Designing an antibody Fv against a Chryseobacterium lipocalin-like protein

The target is a lipocalin-like domain-containing protein from the Chryseobacterium group. The site spans strand residues Y58, N61, I63 and K80 to E82, the loop segments I39 to T41 and G83 to K90, and E115 in a helix. All structures and effects described here come from computation, with no experimental measurement.

Target sequence: MKTITNSLIAGLFLSSLFCFSQETTNPLANTQWKGVASIPTPAEVIFRFNTDDLDLLYQGNVIEKMKYSFTDQGTLKLVKIEGNSPCDSKDEGLYKYQIANDTLTFIIMNDNCGERQAAFDGNGYKKVVAGMAE

Starting Fv: VH: EVQLVESGGGLMRPGGSLKLSCAASGFTFSDYKMSWVRQTPEKRLEWVAYISDDGNIIYYADTEKGRFTISRDNAKNTLYLQLSSLKIEDTAMYYCVRVSNDKYYTYYWGQGTSVTVSS VL: DIKMTQSPSSMYASLGERVTFTCKASQDVINGLSWFQQRPGKSPKTLIYRISNLDDGVPSRFSGSGSGQDYSLTISSLEYEDMGVYFCLQNLVKPSTFGGGTKLELK

H: and L: mark the binder's heavy and light chains, each numbered sequentially, and residues without a prefix are the target's. Each variant is made from the best design so far, called the template.

H:D31Y with L:R50K is predicted to make the binder stick much less tightly. In the starting design, H:D31 only grazes K90, while L:R50 in CDR-L2 forms a salt bridge with E115. The variant has no reliable pose, so its contacts cannot be read and neither change can be singled out.

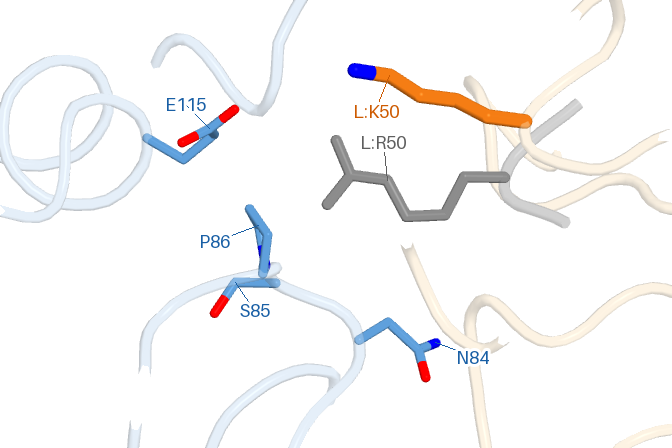
L:R50K near N84, S85, P86 and E115, with the old side chain gray, the new one orange and target residues blue. In every panel, a dashed line is a polar contact in that particular model; the text goes by what most predictions agree on, which may be fewer bonds.

The variant with H:K103R and L:I30R performs better than the template in prediction, and replaces it. In CDR-L1, L:I30 rests against I39 and Y58. Arginine keeps the Y58 contact and hydrogen bonds to T41 and to the backbones of I39 and T41, plausibly because its long, donor-rich side chain suits an exposed loop. In CDR-H3, position 103 goes from brushing P86 to D88 to sharing a backbone hydrogen bond with P86. L:R50 trades E115 for the S85 backbone. The credit belongs to the pair.

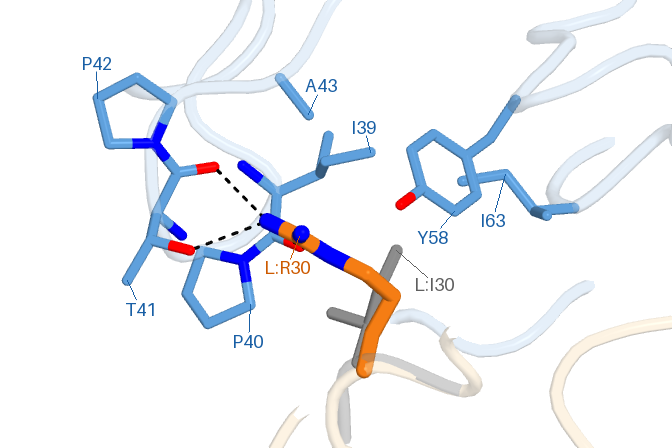
L:I30R beside I39, P40, T41 and Y58.

With H:N101S, predicted binding deteriorates. This CDR-H3 asparagine hydrogen bonds to E82 and, through its backbone, to K80. Serine makes no lasting contact, probably because it is too short, and the bond between H:R103 and P86 also disappears.

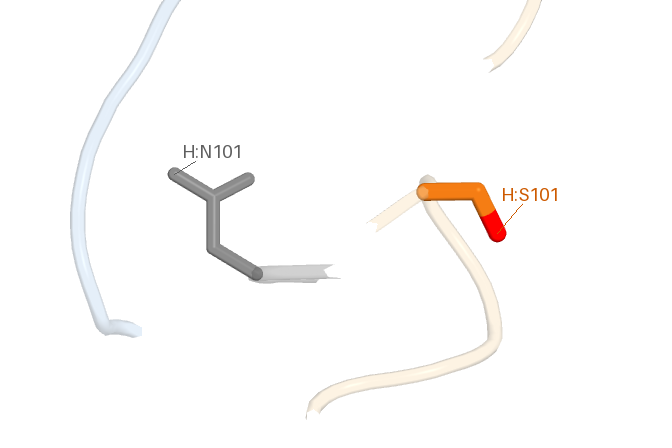
H:N101S, with the old binder overlaid on the new pose and no target residue near enough to draw.

Modelled binding improves after H:Y104K, which is carried forward. Neither tyrosine nor lysine at this CDR-H3 position contacts the target consistently, so the contacts do not explain the gain.

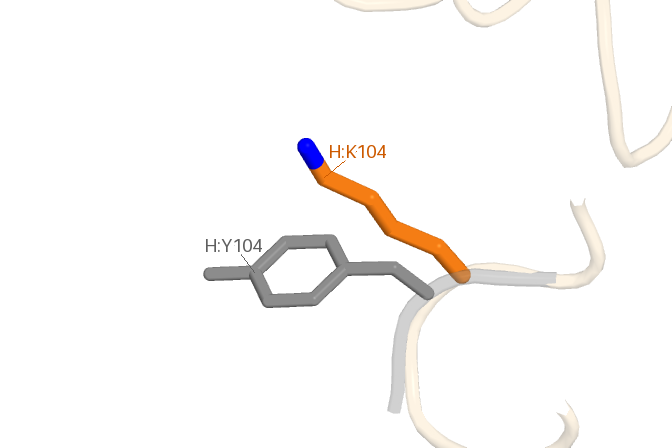
H:Y104K, with no target residue near enough to draw.

Judged against the template, L:N91D confers diminished predicted binding. In CDR-L3, asparagine hardly reaches N84, whereas aspartate hydrogen bonds to it through both backbone and side chain. New salt bridges join H:D31 to K90 and L:R50 to E115, but H:N101 and H:R103 lose their backbone bonds to K80 and P86. The local gain may come at the expense of CDR-H3's fit.

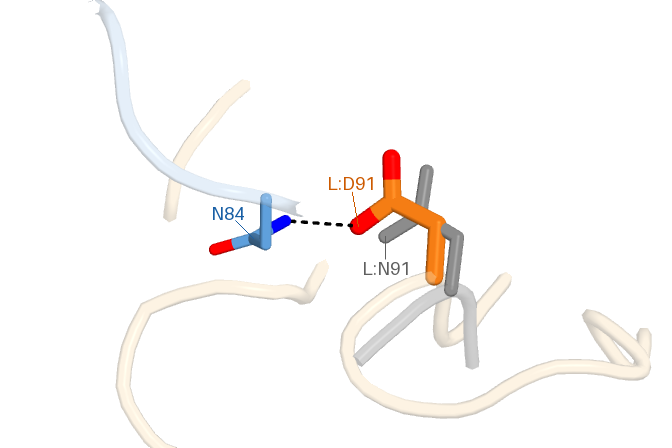
L:N91D beside N84.

For L:N31G, the prediction is sharply weakened binding. The CDR-L1 asparagine hydrogen bonds to N84, and glycine has no side chain to take its place. L:L92 also slips off N84, and H:R103 loses its bond to P86. A side chain here seems to help seat the binder against this loop.

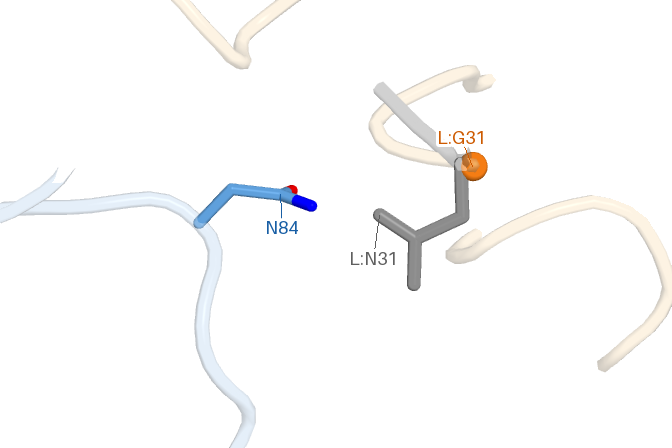
L:N31G beside N84.

Together, H:K33V, L:N31Y, L:N91D and L:S96Y are predicted to make the binder stick more tightly, and this variant becomes the template. L:Y31 exchanges the hydrogen bond to N84 for ring packing against both I39 and N84, while L:D91 supplies hydrogen bonds to N84. H:V33 gives up lysine's faint contacts with I81, E82 and S89, and L:Y96, like the serine before it, has no stable contact. Elsewhere, H:N101 settles against E82 and bonds to the I81 backbone. Since L:N91D was unfavorable alone, it either depends on its new neighbors or is outweighed by the other changes.

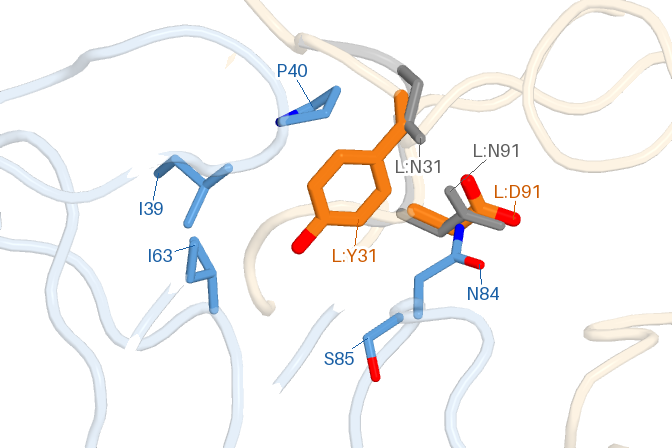
L:N31Y and L:N91D near I39, P40, I63, N84 and S85.

The L:L33I variant performs on par with the template in prediction and is not kept. Neither hydrophobic side chain engages the target from this CDR-L1 position.

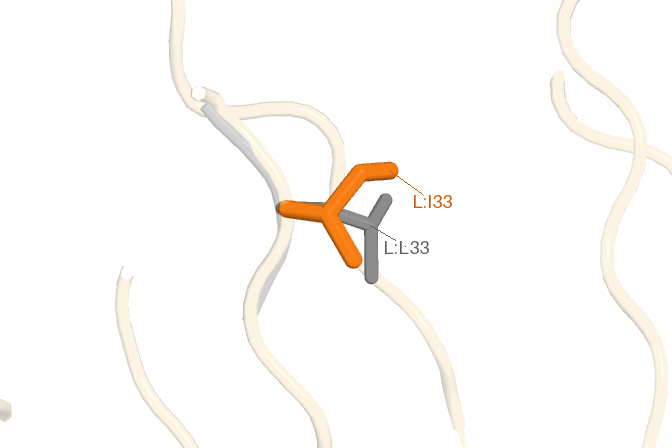
L:L33I, with no target residue near enough to draw.

With H:Y50H, computed binding holds steady and the template stays. In CDR-H2, histidine lies against E82 and hydrogen bonds to it just as tyrosine does. Either ring can donate a hydrogen bond to a carboxylate, which likely explains the tolerance.

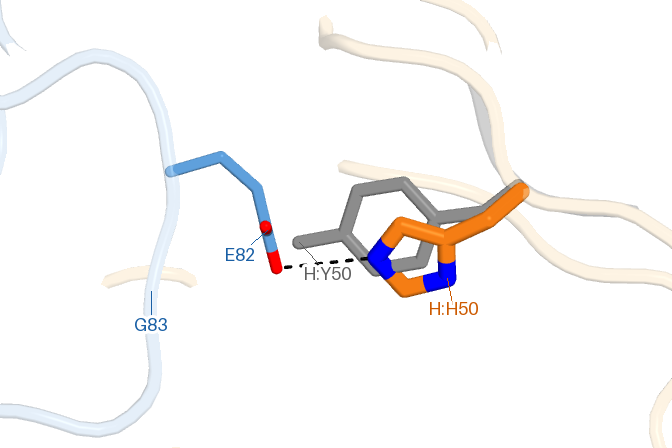
H:Y50H beside E82 and G83.

Predicted binding deteriorates after L:R50F. In this template, arginine hydrogen bonds to the side chain and backbone of N84 and leans on P86. Phenylalanine covers N84, S85 and P86 but cannot make those bonds, suggesting that packing alone is a poor substitute on this polar loop.

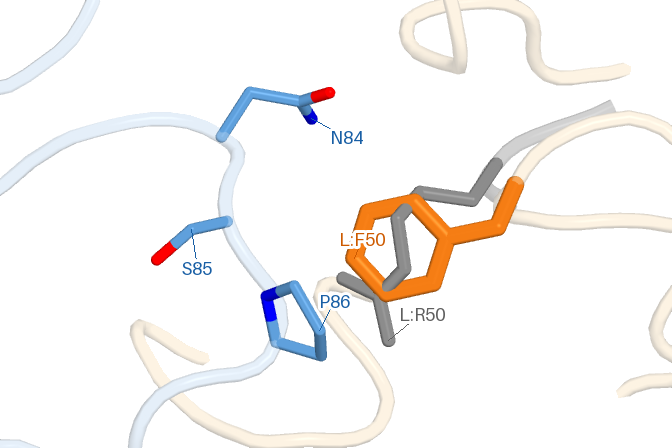
L:R50F against N84, S85 and P86.

Relative to the template, H:R103E, L:R30Q, L:Y31F and L:D91T together confer greatly diminished predicted binding. H:R103 by now forms a salt bridge with E115, which glutamate, being negative itself, cannot retain. L:Q30 keeps a bond to the T41 backbone but loses arginine's other hydrogen bonds and its Y58 contact. L:F31 shifts from I39 and N84 to P40, and L:T91 bonds to N84 only through its side chain. Any of these losses could contribute.

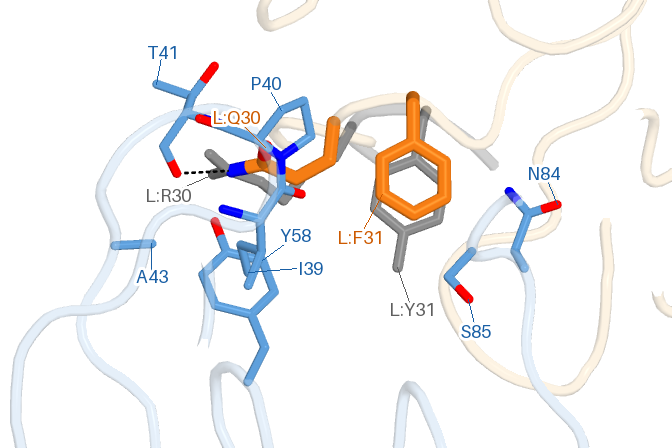
L:R30Q and L:Y31F near I39, P40, T41, Y58 and N84.

For H:R103K, L:Y31D, L:D91N and L:V93A combined, the prediction is much weaker binding. H:K103 keeps the positive charge, yet loses the E115 bridge and only skims P86 to D88. L:D31 hydrogen bonds to N84 but gives up tyrosine's packing, and L:N91 touches N84 without bonding. L:A93 meets N61 as valine does. The looser hold on the N84 to P86 stretch is a plausible cause, though no change is isolated.

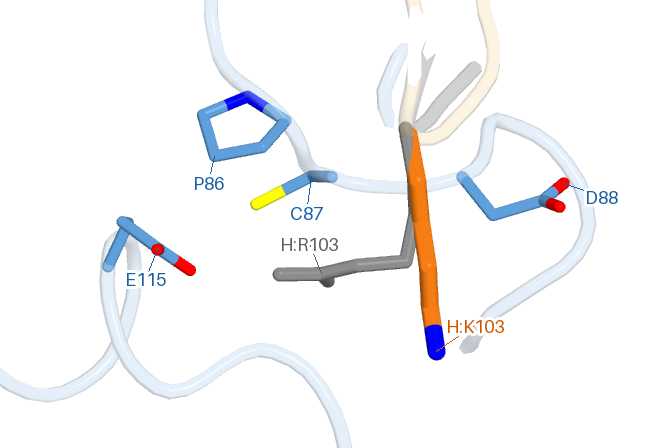
H:R103K near P86, C87, D88 and E115.

H:D31Y alone is predicted to leave the binder sticking about as before, and is not kept. This CDR-H1 position loses only a marginal contact with K90. That points to L:R50K as the likelier source of trouble in the first variant, although the template has since changed.

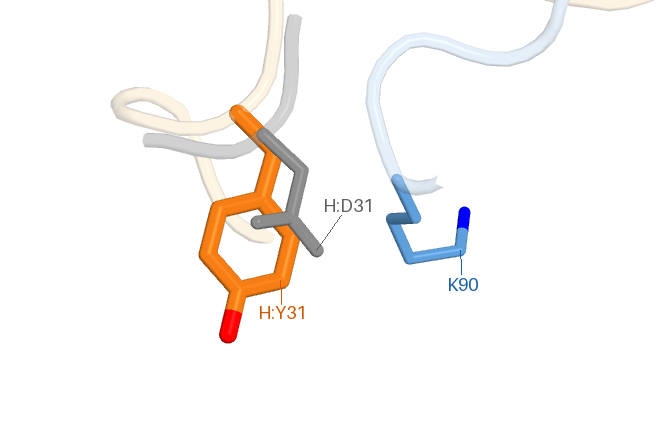
H:D31Y near K90.

The variant with H:Y59F and H:Y105I performs far worse than the template in prediction. In CDR-H2, phenylalanine lacks the hydroxyl that bonds H:Y59 to E82. In CDR-H3, isoleucine keeps tyrosine's contact with N84 but not with G83, and H:N101 loses contacts with E82 and G83. The pair appears to loosen the grip on these adjacent residues, with each change's share unknown.

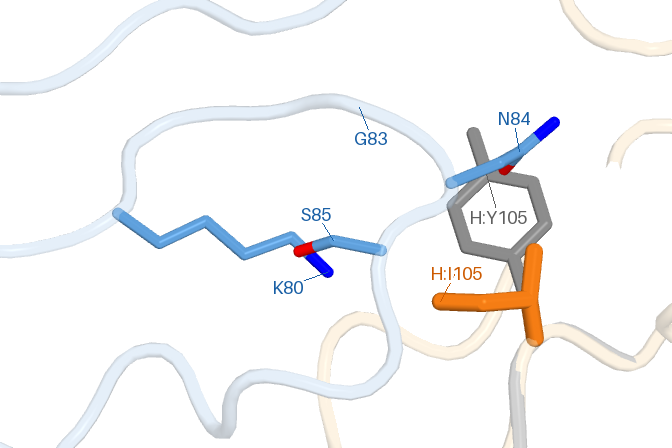
H:Y105I near K80, G83, N84 and S85.

The best design carries H:K33V, H:K103R, H:Y104K, L:I30R, L:N31Y, L:N91D and L:S96Y. It has a confidently modelled interface and is predicted to bind far better than the starting Fv.

Final Fv: VH: EVQLVESGGGLMRPGGSLKLSCAASGFTFSDYVMSWVRQTPEKRLEWVAYISDDGNIIYYADTEKGRFTISRDNAKNTLYLQLSSLKIEDTAMYYCVRVSNDRKYTYYWGQGTSVTVSS VL: DIKMTQSPSSMYASLGERVTFTCKASQDVRYGLSWFQQRPGKSPKTLIYRISNLDDGVPSRFSGSGSGQDYSLTISSLEYEDMGVYFCLQDLVKPYTFGGGTKLELK

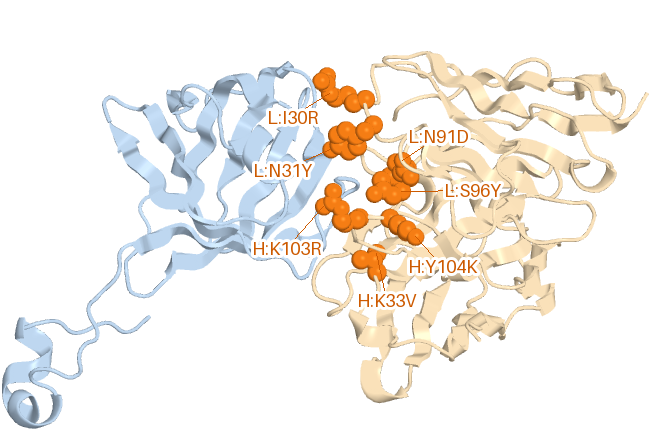
The final complex, with the target pale blue, the binder pale orange and side chains that differ from the start as orange spheres.

The predictions favor a binder that surrounds K80 to P86 with hydrogen bonds and close packing. E82 takes donors at H:50 (tyrosine or histidine) and H:Y59, plus a salt bridge from L:K94. H:N101 bonds to K80 and the nearby backbone, and H:Y105 covers G83 and N84. N84 is also held by arginine at L:50, tyrosine at L:31 and, in this combination, aspartate at L:91. On either side, the favored designs use arginine at L:30 for the I39 to T41 loop and at H:103 for P86 and E115.

The predictions argue against shrinking H:101 or L:31 and against a purely hydrophobic ring at L:50. They also disfavor combinations that strip away the E82 and G83 contacts or replace these arginines, even with lysine.